The binding site on superoxide dismutase posed a problem of mixed chemistry: aromatic rings lay among charged side chains and loop backbone, so a binder had to cover nonpolar surface without stranding polar groups. Every structure and binding effect here was computed from a model of the interface, and none was measured.

Target sequence: MAYELPELPYDYDALEPHIDAETLRIHHDQHHRRYANDLNEVLADYPGLANHSIEALLWNLDRVPEEIYPLARFYGGGCANHQLFWKVMAPALAAADAPTGALADAIDEAFGGLDAFVEAFTDAALSVFGSGWAFLTTDEEGTLRIEATANNDNPLTDGRGALFVLDCWEHAYYLSYRHRRDEYVEAWWNVLDWATADDRYDRIPESIERFERERH

Starting 89-residue minibinder: MIKFEDEEFDEILEEFKEFGDSGFLEKYKEFVKKSDKKGVNKLLFSDEFEEFLLSYFKSKGVPEEDEAELYIEYSHFFYSAFEYYVANQ

The two are predicted to dock like this:
Amino acid sequence: MAYELPELPYDYDALEPHIDAETLRIHHDQHHRRYANDLNEVLADYPGLANHSIEALLWNLDRVPEEIYPLARFYGGGCANHQLFWKVMAPALAAADAPTGALADAIDEAFGGLDAFVEAFTDAALSVFGSGWAFLTTDEEGTLRIEATANNDNPLTDGRGALFVLDCWEHAYYLSYRHRRDEYVEAWWNVLDWATADDRYDRIPESIERFERERH
Amino acid sequence: MIKFEDEEFDEILEEFKEFGDSGFLEKYKEFVKKSDKKGVNKLLFSDEFEEFLLSYFKSKGVPEEDEAELYIEYSHFFYSAFEYYVANQ
Repeated sequence: MAYELPELPYDYDALEPHIDAETLRIHHDQHHRRYANDLNEVLADYPGLANHSIEALLWNLDRVPEEIYPLARFYGGGCANHQLFWKVMAPALAAADAPTGALADAIDEAFGGLDAFVEAFTDAALSVFGSGWAFLTTDEEGTLRIEATANNDNPLTDGRGALFVLDCWEHAYYLSYRHRRDEYVEAWWNVLDWATADDRYDRIPESIERFERERH
Repeated sequence: MIKFEDEEFDEILEEFKEFGDSGFLEKYKEFVKKSDKKGVNKLLFSDEFEEFLLSYFKSKGVPEEDEAELYIEYSHFFYSAFEYYVANQ
């Protein structure tokens, strides 16, 4: 079985003016597609590994043969990170603008409130050195962390679930924002759908159980 | 994304040095000497860096429609070169 490029959940211009349509089209149709194609090429001689979700592959990355591990990590992370990136965004008028319920309580406990969290997450995104990603993650116990990762690394490889991610690679923002990643991050908050983050937080224990069952 | 080979780092930095903007390159080299990752990151986010690269592209006759892709490539070059030089000093 091969990993496929998932459909965007919205039209190319749906995130305007915060993420321009040309960036979204290139990012999804070319960059994400390349990661999926390259991952399938790496796994061509290991068809059993391609029978699992991308999340399960990363959750169990320590089971991947050593000779393909670096490429599976890089291309697999690229696939998972982009898949999550699309999923957690929505048009600004449709995006929930704040967390609720258990996630809101967890943010208050871990960071002292939404404003403090936004500041800390923004700082992490700006700290990414060149190519990388910024995540909000949780462990099995519901403890939240902000994680900045290099290249395409994904928290699933360390046993943590991701609630959302921000792509900090320059291809994600340069056409509209040039070198000003801070303006990109500021705009991106308008399209982050907190309702999706709430749902993901509530479902992390179930997701982890699924990844464990899908061991390759 | 474009990966730069180890032998390209010295050649490309020498080409920039010959272009003649020593201010940005001197700051960059000082951050490399100090392994100052935050300093380099801040420098590469600056208007000074963007102006340096765009002036360089103009001096080379780069068409305007190619500037965005080349900017991203050379920005990646300076991040990659930093990691390479810090690891090898």

Each step made substitutions in the template, the best binder so far. Residues are numbered along their own chains.

## Step 1: M1A, E50K, I72V

The binder's N-terminal Met1 lay against target Trp169. Glu50, in helix 4, hydrogen-bonded to target His179, and Ile72, in helix 5, rested on target Glu170 and Tyr174. Against the template, the variant likely lost heavily on binding. It could not be placed reliably on the target. Shortening nonpolar side chains and reversing a charge could each have contributed.

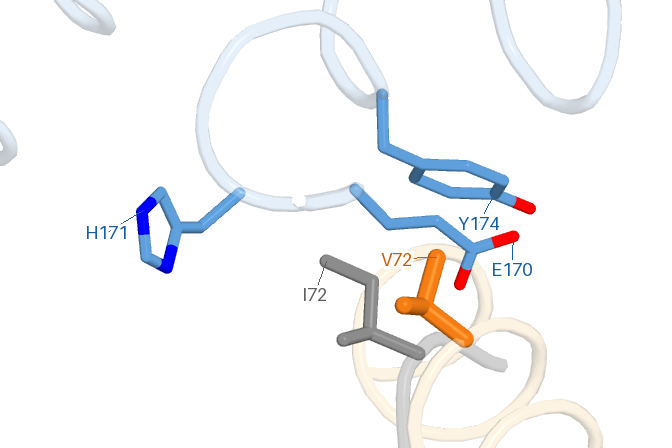
I72V, laid onto the template's pose, with the old side chain gray, the new one orange, and target Glu170, His171 and Tyr174 blue. Here and below, any dashes link polar atoms that lie close in one sampled model; a bond that most other predictions lack is treated as absent in the text.

## Step 2: F49Q, E83L

Binder Phe49, in helix 4, had no steady target contact, while Glu83, in helix 5, leaned on target Phe129. The predicted effect was to reduce binding, and the pose became uncertain. Phe49 may have supported the binder's own fold, though Leu83 could also have been responsible.

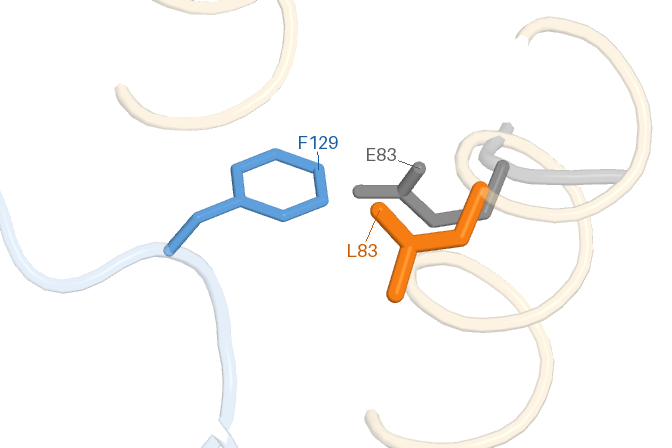
E83L beside target Phe129.

## Step 3: N41L, I72V

Binder Asn41, in helix 3, hydrogen-bonded to the backbone of target Leu126 and touched Phe129. Ile72 covered target Glu170 and Tyr174. The variant's interface was predicted to bind far worse, and no dependable pose emerged. A leucine side chain cannot hydrogen-bond to backbone, but the shorter Val72, shared with step 1, was also a suspect.

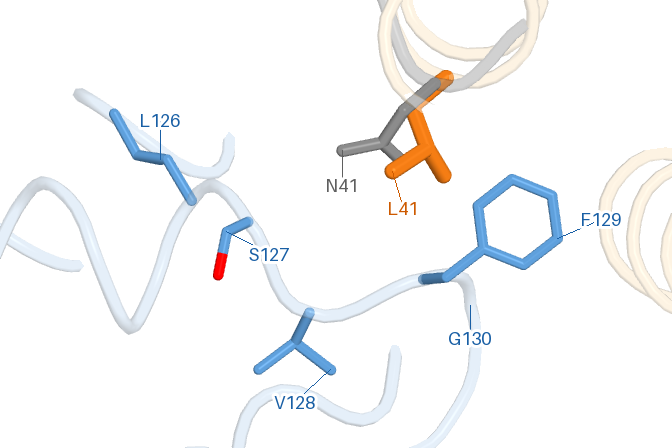
N41L, laid onto the template's pose, beside target Leu126 through Gly130.

## Step 4: E50D, E83M

Binder Glu50 bonded to target His179, and Glu83 touched target Phe129. In a word, the prediction was worse. The model settled on no clear arrangement. Aspartate kept the charge with less reach, which may have mattered, but Met83 was not tested separately.

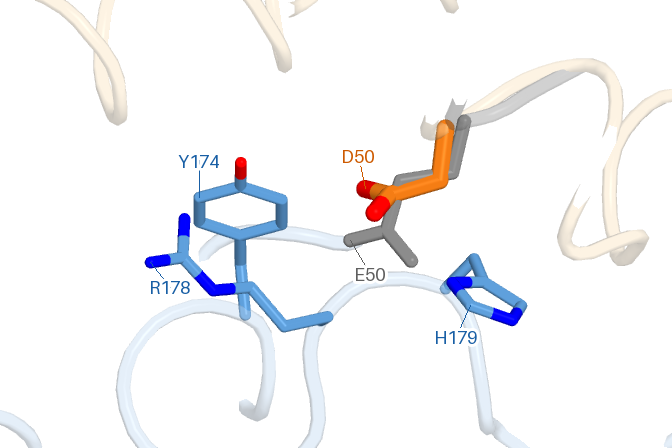
E50D near target Tyr174, Arg178 and His179.

## Step 5: N41Y, F45W

Both positions lay in binder helix 3, with Asn41 at target Leu126 and Phe129, and Phe45 against target Arg181. Against the template, the variant lost badly on predicted affinity, and its placement was unresolved. The larger rings may have crowded the target loop, and tyrosine could hardly have reproduced asparagine's short-range hydrogen bond.

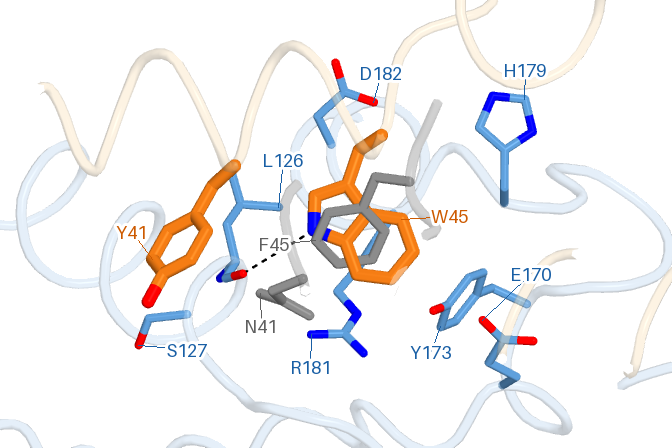
N41Y and F45W among target residues including Leu126, Ser127, His179 and Arg181.

## Step 6: S22K, E50H

Binder Ser22, in helix 2, made no steady target contact, and Glu50 engaged target His179. With these substitutions, the binder was predicted to hold the target far more firmly, and the variant became the template.

His50 hydrogen-bonded to target Tyr174 and packed against both Tyr174 and His179. A flat ring plausibly suited these aromatic neighbors better than a carboxylate. Lys22 stayed off the interface, although an indirect contribution remained possible.

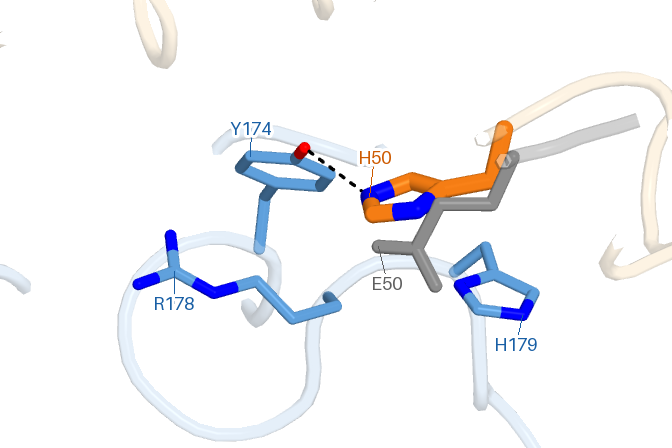
E50H with target Tyr174, Arg178 and His179.

## Step 7: K37W, D47E

Binder Lys37, in helix 3, lay on target Phe129. Asp47, in helix 4, hydrogen-bonded to target His179 and formed a salt bridge with Arg180. The pair likely lost to the template on binding.

Trp37 touched target Ser127 as well as Phe129, while Glu47 kept the His179 bond without the salt bridge. The longer acid may have been poorly aligned, or the indole too bulky.

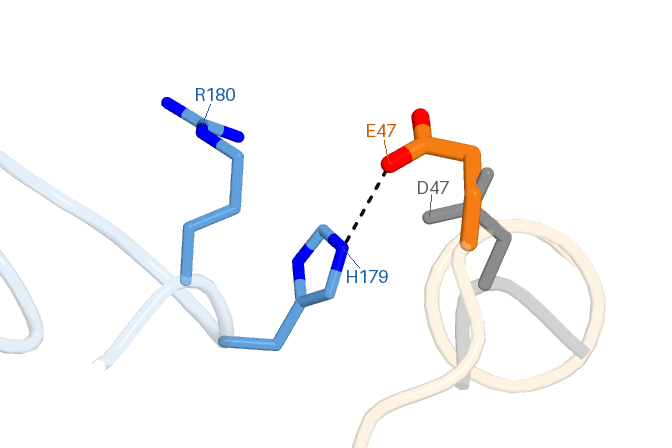
D47E beside target His179 and Arg180.

## Step 8: D21G, E83N

Binder Asp21 sat in a loop without steady target contact, and Glu83 touched target Phe129. The computed effect was to reduce binding sharply.

Asn83 only grazed Phe129, and binder Asn41 and Phe82 lost their packing on that ring. Binder His50 gained a hydrogen bond to target His179, and His76 met target Ser131. Gly21 remained off the interface but may have loosened the fold, so the shift could not be pinned on position 83.

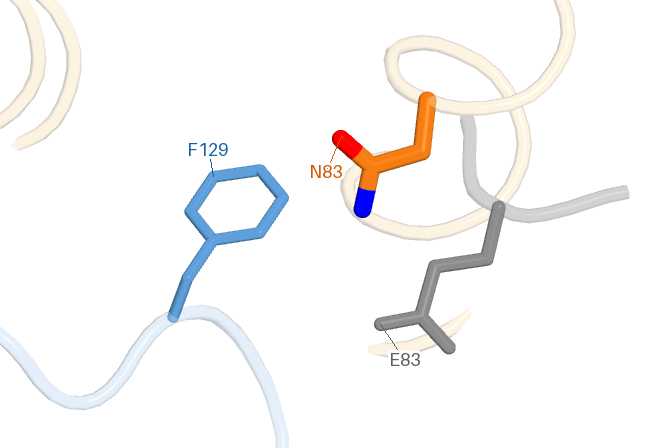
E83N next to target Phe129.

## Step 9: S46L, A68Q

Binder Ser46, in the loop before helix 4, brushed target His179. Ala68, in helix 5, sat against target Tyr174. The interface was expected to bind much worse, and the model found no convincing pose. Glutamine may not have fitted the space alanine occupied, or leucine may have disturbed the turn.

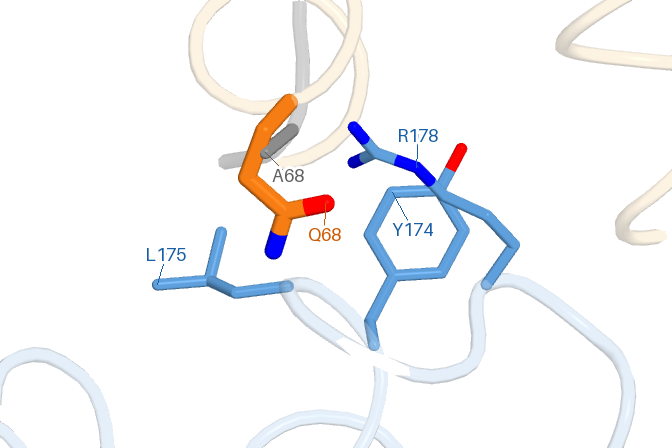
A68Q, laid onto the template's pose, near target Tyr174, Leu175 and Arg178.

## Step 10: I72Q, Y79E, E83L

Along binder helix 5, Ile72 met target Glu170 and Tyr174, Tyr79 covered target Phe129 and Gly130, and Glu83 touched Phe129. The computed verdict was far worse, with no trustworthy placement. Polar replacements at 72 and 79 probably removed useful packing, though their effects were inseparable from that of Leu83.

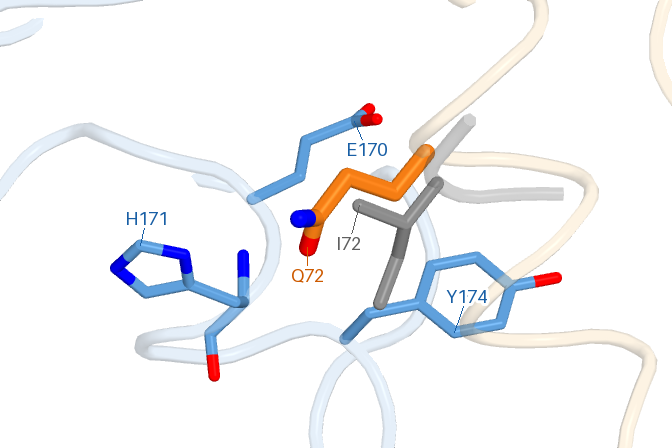
I72Q, laid onto the template's pose, beside target Glu170, His171 and Tyr174.

## Step 11: F45Q, F82Y

Binder Phe45 rested on target Arg181, and Phe82, in helix 5, on target Phe129. Against the template, the variant won on predicted affinity, and both substitutions were carried forward.

Gln45 hydrogen-bonded to the backbone of target Leu126, while Tyr82 preserved the Phe129 contact. Binder Asn41 gained bonds to the backbone of target Ser127 and Val128, and Met1 reached target Asn151. Amides appeared to suit this stretch of backbone, although Tyr82 may have shared the credit.

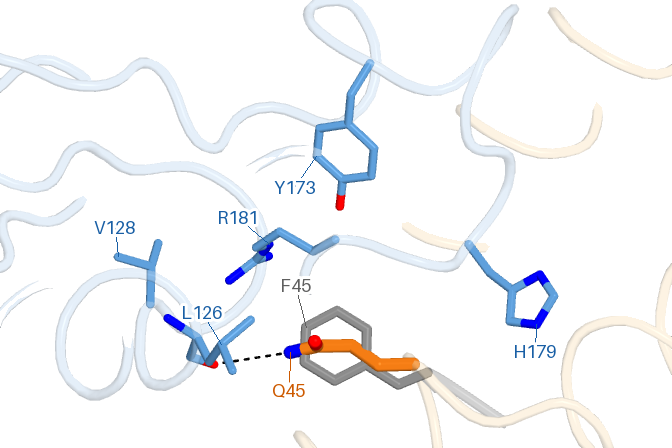
F45Q with target Leu126, Val128, Tyr173, His179 and Arg181.

## Step 12: I72L, E83S

Binder Ile72 packed against target Glu170 and Tyr174, and Glu83 against target Phe129. The variant was predicted to hold the target about as firmly as the template, which was retained.

Leu72 kept those contacts and also touched target His171, whereas Ser83 scarcely reached Phe129. Leucine apparently supplied comparable nonpolar bulk, and close packing from position 83 seemed dispensable.

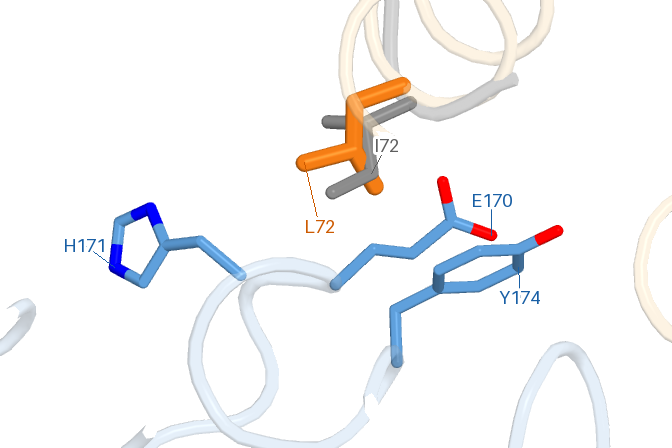
I72L against target Glu170, His171 and Tyr174.

## Step 13: K29L, H50Y, E83D

Binder Lys29, in helix 2, had no steady target contact. His50 bonded to target Tyr174 and packed on it and His179, while Glu83 touched target Phe129. The variant likely won on binding, and it became the template.

Tyr50 gave up the hydrogen bond but spread across target Tyr174, Arg178 and His179. Leu29 stayed off the interface, and Asp83 only skimmed Phe129. Broader ring packing was the most visible explanation, though no substitution was isolated.

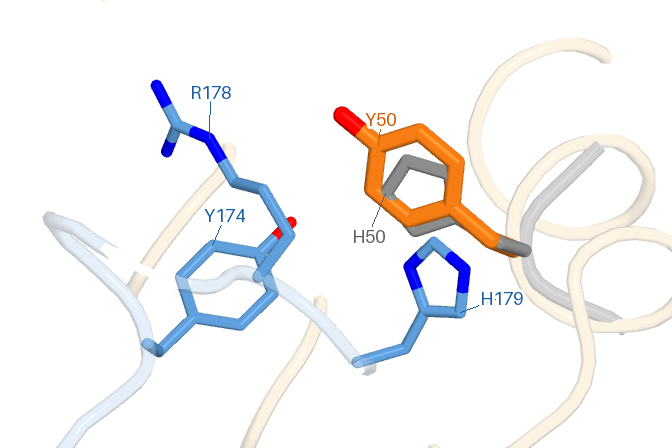
H50Y beside target Tyr174, Arg178 and His179.

## Step 14: D6P, E51N

Neither binder Asp6, in helix 1, nor Glu51, in helix 4, touched the target steadily. The pair did essentially nothing to predicted binding, and the template stood. Both replacements remained off the interface. Binder Met1 lost contact with target Phe74, apparently at little cost.

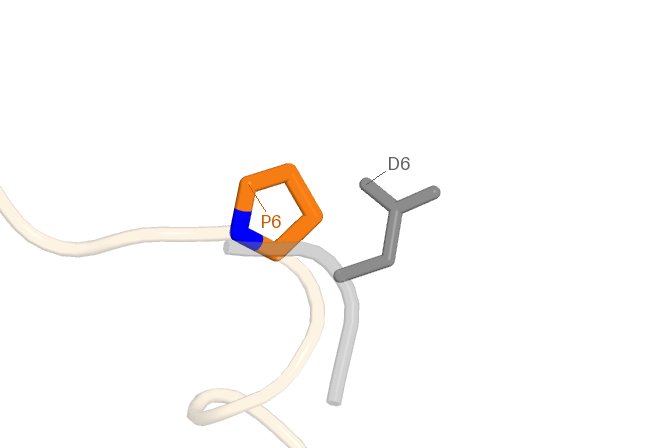
D6P, with no target residue close enough to be drawn.

## Step 15: Y50T, Y79V

Binder Tyr50 spanned target Tyr174, Arg178 and His179, and Tyr79 covered target Phe129 and Gly130. The modelled interface bound far worse.

Thr50 hydrogen-bonded to and touched His179 but no longer reached Tyr174 or Arg178. Val79 kept its partners with a smaller side chain. Binder Asp47 gained a backbone hydrogen bond to target His179, while Asn41 lost its bond to target Val128. The new bonds seemingly could not replace the lost aromatic surface.

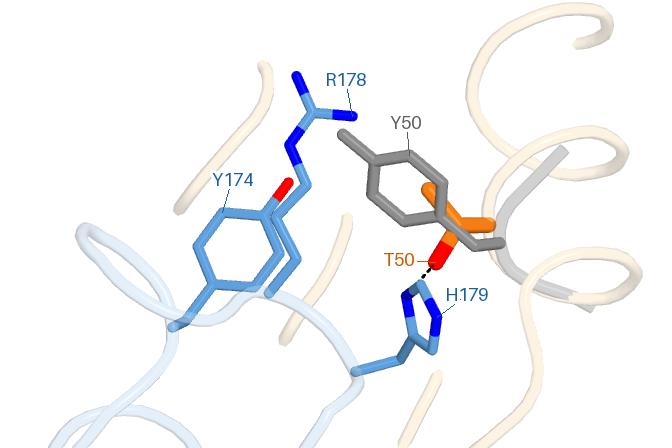
Y50T near target Tyr174, Arg178 and His179.

## Step 16: E51N, H76N

Binder Glu51 had no steady target contact, and His76, in helix 5, grazed target Ser131. In a word, the prediction was neutral, so the template was kept. Asn51 stayed clear and Asn76 likewise only brushed Ser131, suggesting that both positions were peripheral.

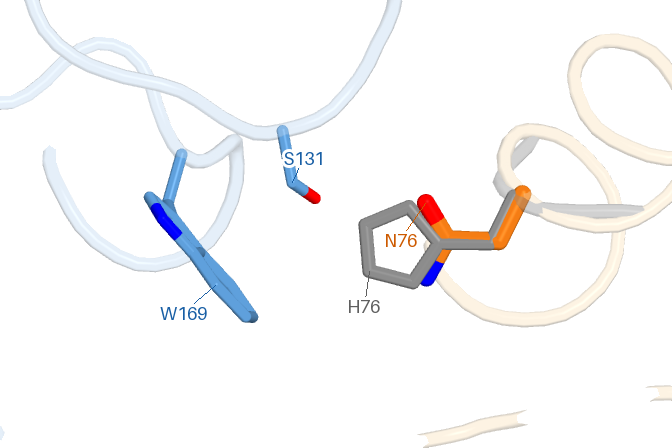
H76N near target Ser131 and Trp169.

## What the target favored

The best design came from step 13 and carried S22K, K29L, F45Q, E50Y, F82Y and E83D. It was predicted to bind far better than the start, with a confidently modelled interface.

Final sequence: MIKFEDEEFDEILEEFKEFGDKGFLEKYLEFVKKSDKKGVNKLLQSDEFYEFLLSYFKSKGVPEEDEAELYIEYSHFFYSAYDYYVANQ

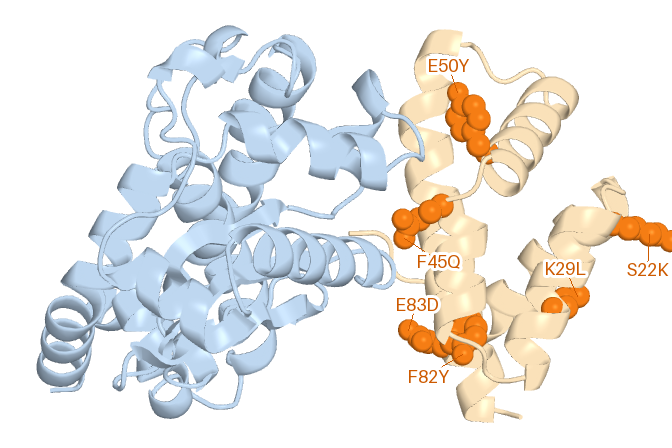
The final complex, with the target pale blue, the binder pale orange, and side chains that differ from the start as orange spheres.

The predictions favored an aromatic ring at binder position 50, with tyrosine covering target Tyr174, Arg178 and His179. Nearby, they favored small Ala68, Tyr71 and isoleucine or leucine at 72 against target Tyr174, with Ser75 bonding to target Glu170 and Asp47 to target His179.

At the target loop, they favored amides at binder positions 41 and 45 to bond with the backbone of Leu126 through Val128. Binder Tyr79 and Tyr82 surrounded target Phe129 together with Lys37 and Val40, while Met1 covered target Trp169. Binder positions 51 and 76 tolerated asparagine, and 83 accepted serine or aspartate.

The predictions disfavored variants with leucine or tyrosine at 41, tryptophan at 37 or 45, glutamine at 68, valine or glutamine at 72, or nonaromatic residues at 50 and 79. Because every step combined substitutions, these preferences remained inferences.